# Reading a minibinder's interface with a Paramecium cyclin

The target, a cyclin from Paramecium (possibly a single domain of it): MSQIRLRPCEQDCNRTQESRLVKGISEILEQLIELAEGLDIKDSLFHSQKVPSITLENYMSRIVRYTKCSEECLVIAFIYLSRIQELNQELQLNRQSAHRLLFIAIVLAIKYQDDDIFKNDYYAKVGGITMWELNDMEEVFLELLDYKLFVQQDLYYLNLKKIKQSSRK

The starting binder, 73 residues long: DDDDARLYSDEELEEFEKKNPPISREEAIAIAEEILKKDVKELGILLRGDDLALYRIAANNPKGKKARLLRKQ

The binder meets the target in two main areas. Its opening loop and helix 1 lie along a surface that mixes the target's greasy I54, Y59, Y66, F118 and Y122 with its basic R62, K68 and K125. Its helix 3 sits against target L108, K111, Y112, L142 and L149. Between these areas, the binder follows the target loop containing D115 and I117.

All structures and binding outcomes here are computed by a model, not measured. Each mutant is built on, and compared with, the best design so far, called the template. Swaps always refer to binder residues.

## Mutant 1

Q: What happens with D10Q and E17D in helix 1, plus N60L in helix 3?

A: The mutant ranks lower. Q10 loses aspartate's hydrogen bond to target Y66. The shorter D17 keeps the salt bridge to target K68 but no longer reaches F118. L60 finds target I117, but leucine's side chain cannot hydrogen-bond to the backbone of target N120 as asparagine did. The binder also shifts, so the blame may be shared.

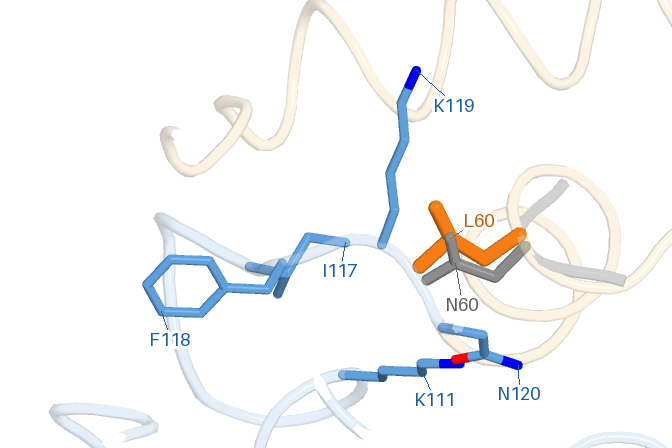
N60L near target K111, I117 and N120, with the old side chain gray, the new one orange and target residues blue. Here and below, any dashes link polar atoms that lie close in one sampled model; the text counts only contacts that most of the models share.

## Mutant 2

Q: How do E14W and E17I, both in helix 1, fare?

A: They come out behind in the prediction, and the model cannot place the binder reliably. E14 only grazes target Y66, whereas E17 pairs with target K68. Isoleucine cannot form that salt bridge, a plausible cause, though the bulky tryptophan may also interfere.

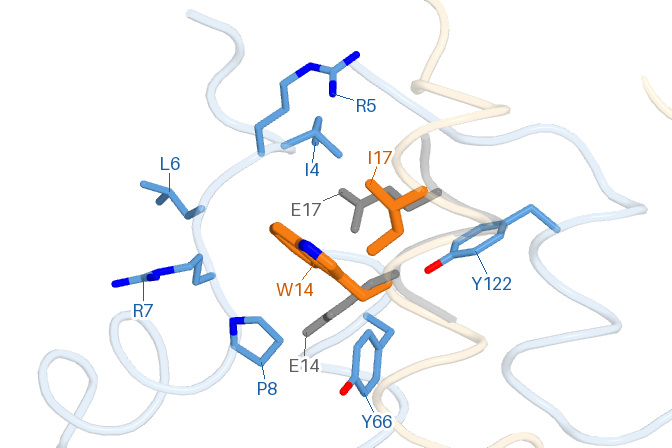
E17I and E14W, with target residues including Y66 and Y122.

## Mutant 3

Q: What about E14M, with P22I in the loop after helix 1?

A: This mutant is less likely to bind, by the model. M14 stays peripheral, while I22 extends proline's contact with target F118 to D116 and I117. Yet the binder's N60 and K65 each lose a hydrogen bond. Proline's rigidity may matter more here than extra contact.

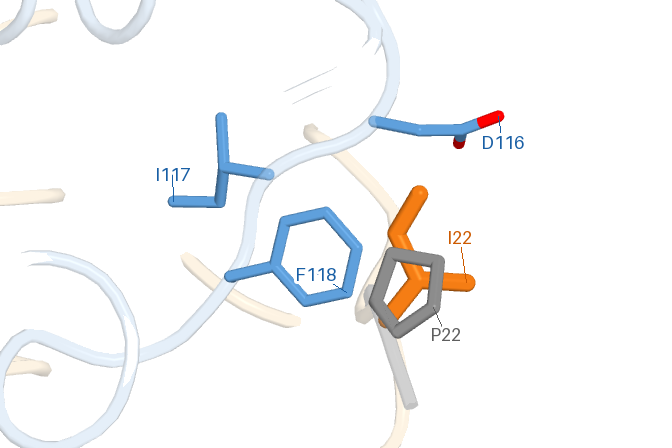
P22I beside target D116, I117 and F118.

## Mutant 4

Q: What follows from Y8F in the opening loop, with E14K and E17K?

A: The combination ranks lower. F8 keeps tyrosine's contacts with target R62 and K125. However, K14 lands near target R65, and K17 faces its former salt-bridge partner, target K68. Repulsion between positive charges is the likeliest explanation.

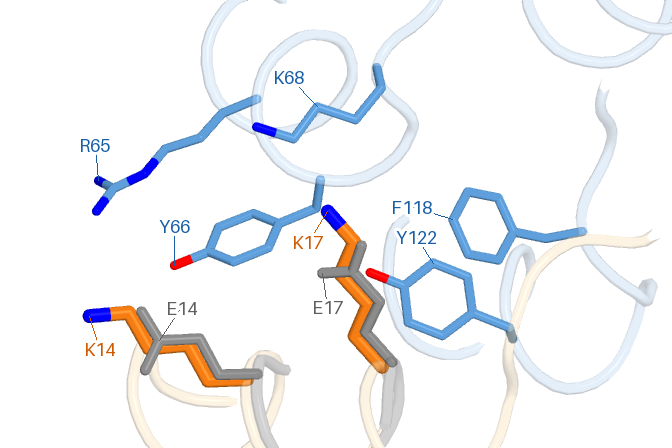
E17K and E14K among target R65, Y66, K68, F118 and Y122.

## Mutant 5

Q: How does A5E in the opening loop work alongside E17D?

A: The pair is predicted to be very damaging, leaving no dependable binding pose. A5 rests against target I129, a greasy neighbor that probably suits a charge poorly. Shortening E17 may add to the cost, as in mutant 1.

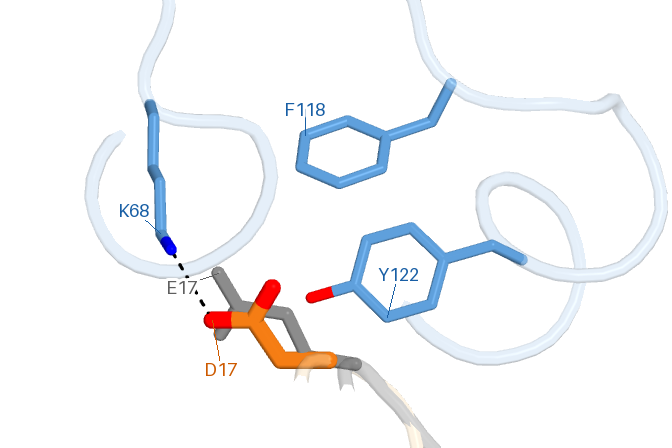
E17D with target K68, F118 and Y122.

## Mutant 6

Q: What do R6P in the opening loop and A53E in helix 3 do?

A: The mutant ranks far lower, and its placement is uncertain. A53 lies against target Y112, where a larger, charged side chain may not fit. R6 only skims target G128, but proline restricts the backbone and removes its NH group. Either swap could be responsible.

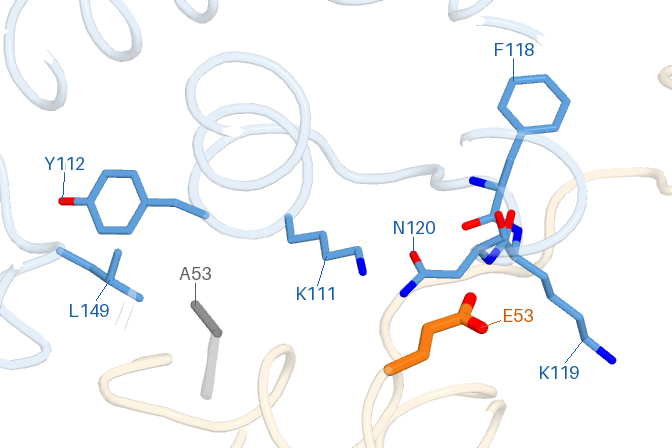
A53E laid onto the earlier design's pose, near target K111, Y112 and L149.

## Mutant 7

Q: What if two aspartates are lengthened, through D4E in the opening loop and D50E in helix 3?

A: The mutant comes out ahead in the prediction and becomes the template. The swapped residues' contacts do not explain why: E4 still just brushes target I129 and T130, and E50 has no stable partner. Nearby, binder D2 gains contact with target K125, and binder D3 with T130 and the M131 backbone, although binder R25 loses its salt bridge to target D115. The opening loop may simply sit better.

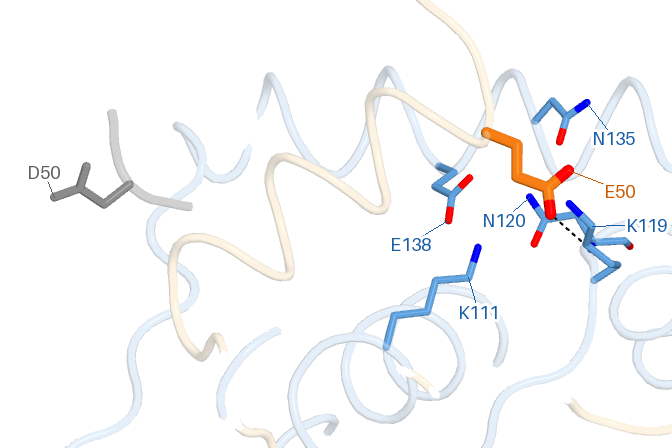
D50E with the old binder laid onto the new pose, showing target K111, K119, N120, N135 and E138.

## Mutant 8

Q: What comes of R6F, L7Y and A53L?

A: They rank far lower. F6 keeps the backbone hydrogen bond to target G128, Y7 still touches target I54 and Y59, and L53 reaches target L149. But the binder shifts, and its D2 and D3 lose their new contacts. The added bulk at 7 or 53 may push it out of position.

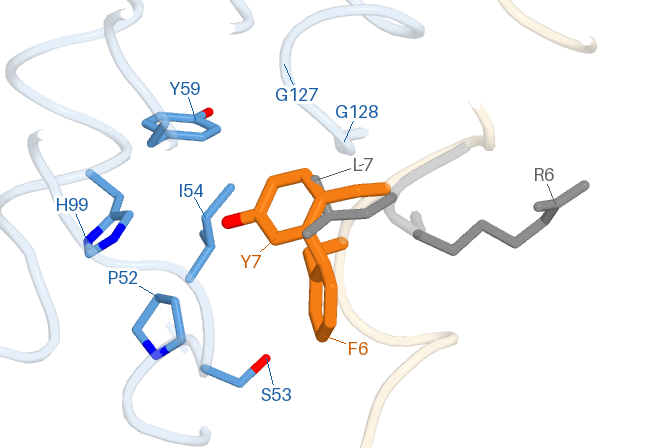
L7Y and R6F near target I54, Y59 and G128.

## Mutant 9

Q: How does the model judge D2L, L7A and E50N?

A: It finds the mutant far less likely to bind and settles on no clear pose. Alanine is probably too small to cover target I54 and Y59 as L7 does. D2L also removes an acid beside target K125, while E50 has no regular contact to lose.

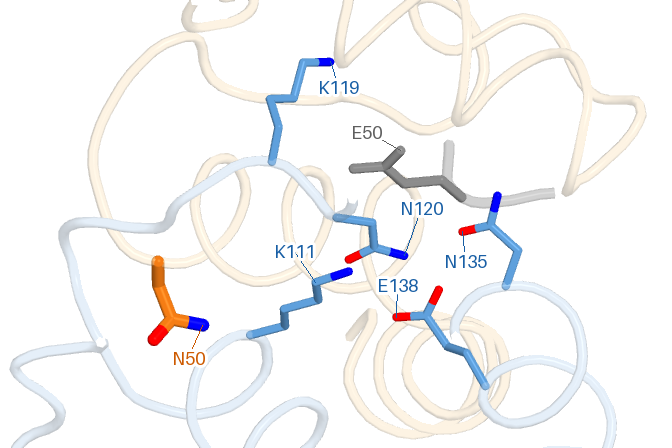
E50N laid onto the earlier design's pose, with target K111, K119, N120, N135 and E138.

## Mutant 10

Q: What is the effect of Y8E and N60L, with L69K in helix 4?

A: The set is predicted to be strongly damaging. This is despite new salt bridges from binder E8 to target K125 and from binder D10 to target R65. L60 touches target I117, and K69 makes no lasting contact. Binder D2 and D3 again lose their hold, which may outweigh the new charge pairs.

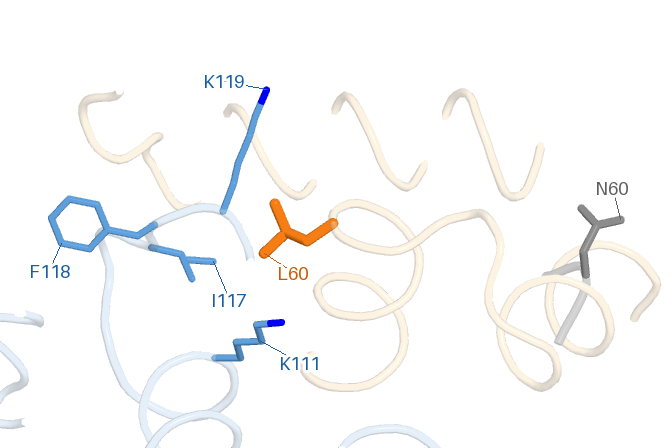
N60L with the old binder laid onto the new pose, near target K111, I117, F118 and K119.

## Mutant 11

Q: What about R25V in helix 2, R48S in a loop and K66L in helix 4?

A: This mutant ranks higher and becomes the template. V25 keeps the backbone hydrogen bond to target D115, which needs no arginine side chain. S48 hardly meets the target. L66 settles against target Y147, where lysine had no steady contact. Leucine against an aromatic ring is a plausible gain, though the three swaps cannot be separated.

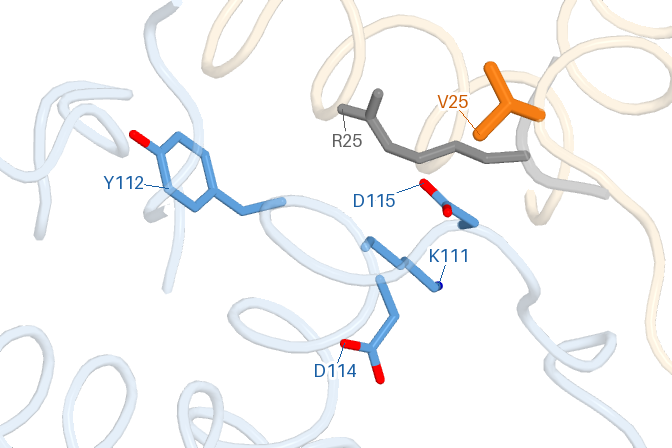
R25V near target K111, Y112, D114 and D115.

## Mutant 12

Q: How do the loop swaps N20S and L46D fare with R56F in helix 3?

A: They are predicted to be advantageous, and all three are carried forward. S20 trades contact with target Y122 for a hydrogen bond to target D121, while D46 stays off the interface. F56 gives up arginine's hydrogen bonds to the target backbone at K111, D114 and D115 but still lies against I117. Binder A28 now meets that isoleucine too, and binder E50 reaches target Y112. The benefit may come from this overall resettling.

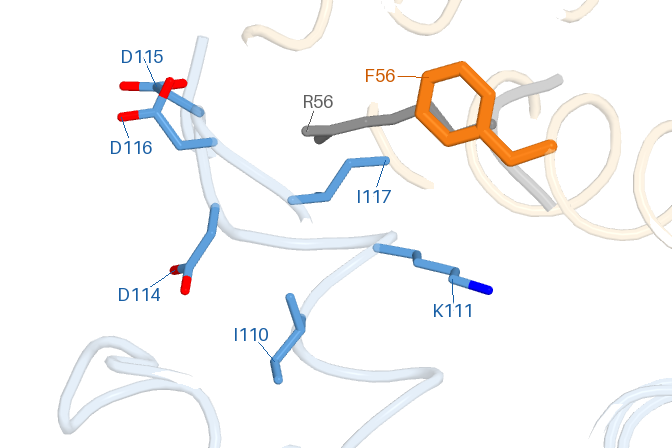
R56F near target K111, D114, D115 and I117.

## Mutant 13

Q: What if F56R restores the arginine, along with K63E in the loop after helix 3?

A: The swaps are predicted to be tolerated, with about the same rank, so the template stays. R56 regains its three backbone partners, but binder A28 and E50 lose contact with target I117 and Y112. E63 has no steady partner. The two arrangements seem to be a roughly even trade.

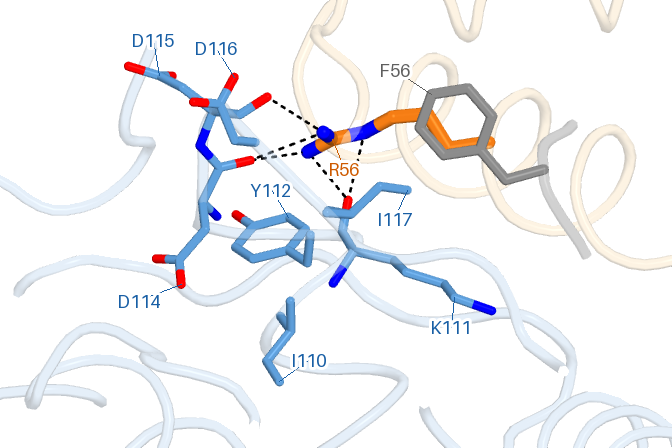
F56R among target K111, Y112, D114, D115 and I117.

## Mutant 14

Q: And F56R with the loop swap L43G?

A: That pairing comes out behind in the prediction. R56 makes the same hydrogen bonds, but binder S20 loses its bond to target D121. Position 43 has no regular target contact. Since F56R is tolerated in mutant 13, suspicion falls on glycine, which may loosen the binder's own fold.

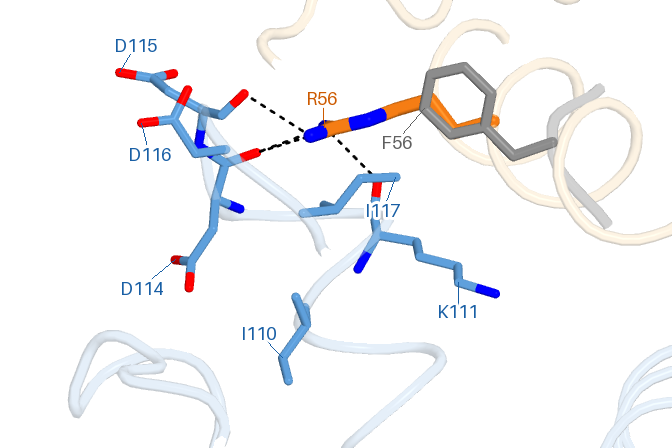
F56R beside target K111, D114, D115 and I117.

## Mutant 15

Q: What results from combining L7D, A53T and F56R?

A: The mutant ranks far lower. D7 abandons target I54 and Y59, and binder D2, R6 and S20 lose hydrogen bonds. T53 adds contact with target Y112 and L149, and R56 recovers its bonds, but these do not compensate. Replacing a greasy anchor with a charge is the leading suspect.

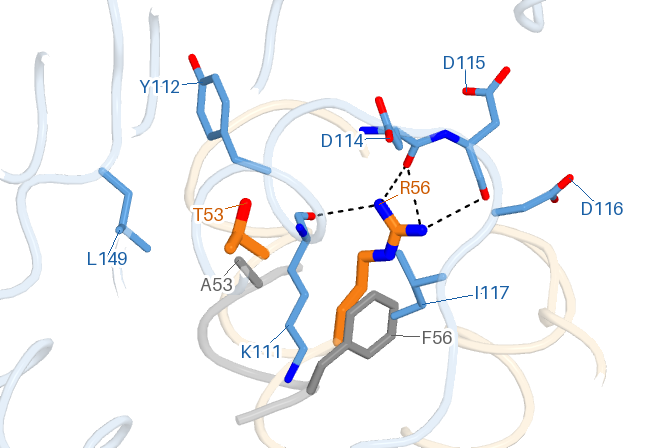
F56R and A53T near target K111, Y112, D115, I117 and L149.

## Mutant 16

Q: What do V25A, L54V and L66N do together?

A: They make the mutant much less likely to bind, by the model. A25 preserves the contacts with target D115. The shorter V54, however, loses target L142 and Y147, and polar N66 loses Y147 and a hydrogen bond to target E139. Binder E50 also lets go of target Y112 and L149. The two leucines probably help seat this end of the interface.

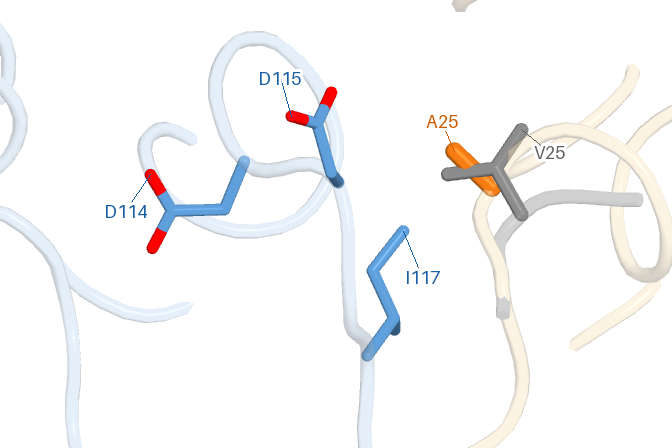
V25A near target D114, D115 and I117.

## Mutant 17

Q: Where do S20A, A53S and F56W leave the design?

A: They leave it far behind in the prediction. A20 has no hydroxyl to bond with target D121. S53 gains a hydrogen bond to the backbone of target K111, and W56 touches both K111 and I117, but binder A28 and E50 lose contacts. The missing bond or crowding along helix 3 could be the cause.

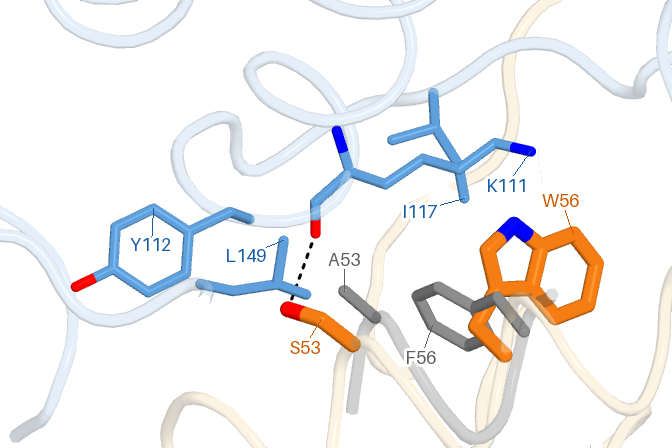
A53S and F56W with target K111, Y112, I117 and L149.

## Mutant 18

Q: What happens with I35V in helix 2, plus F56R and K63E?

A: The mutant ranks about level, and the template is kept. Neither V35 nor E63 holds a target contact, and R56 makes much the same trade as in mutant 13. Comparing the two suggests that I35V matters little.

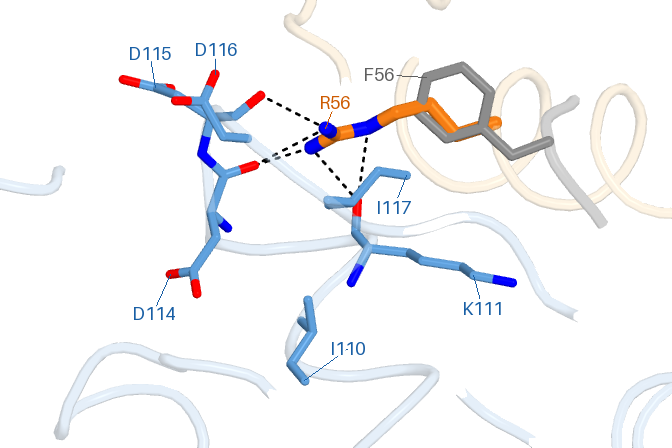
F56R with target I110, K111, D114, D115, D116 and I117.

## What this target wants

The best design is mutant 12, which carries D4E, N20S, R25V, L46D, R48S, D50E, R56F and K66L. It ranks far higher than the start, and the model is confident in its predicted interface.

Its sequence: DDDEARLYSDEELEEFEKKSPPISVEEAIAIAEEILKKDVKELGIDLSGEDLALYFIAANNPKGKLARLLRKQ

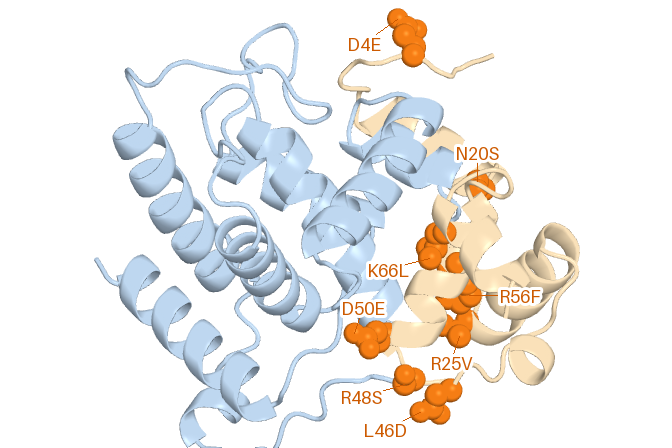
The whole final complex, with the target pale blue, the binder pale orange and side chains that differ from the start as orange spheres.

Because swaps come in groups, the lessons for single positions are inferences. In the opening loop, the predictions favor a medium-sized greasy residue, L7, against target I54 and Y59, with D2 and D3 lying close to the target. Along helix 1 they favor acids facing the target's basic residues: D10 for R65, and the full length of E17 for K68. Just beyond, they favor S20 bonding to target D121 and P22 against target F118.

At binder positions 23 and 25, the hydrogen bonds to target I117 and D115 come from the backbone, and valine serves at 25. In helices 3 and 4, the predictions favor a small A53, the greasy L54, I57 and L66 around target L142 and Y147, and E50 reaching target Y112, L149 and F150. Position 56 appears to accept either phenylalanine or arginine beside target I117.

The predictions disfavor mutants that put lysines at 14 and 17, replace L7, enlarge A53, place leucine at 60 or trade away the leucines at 54 and 66. An added contact or salt bridge is not enough when the rest of the binder loses its fit.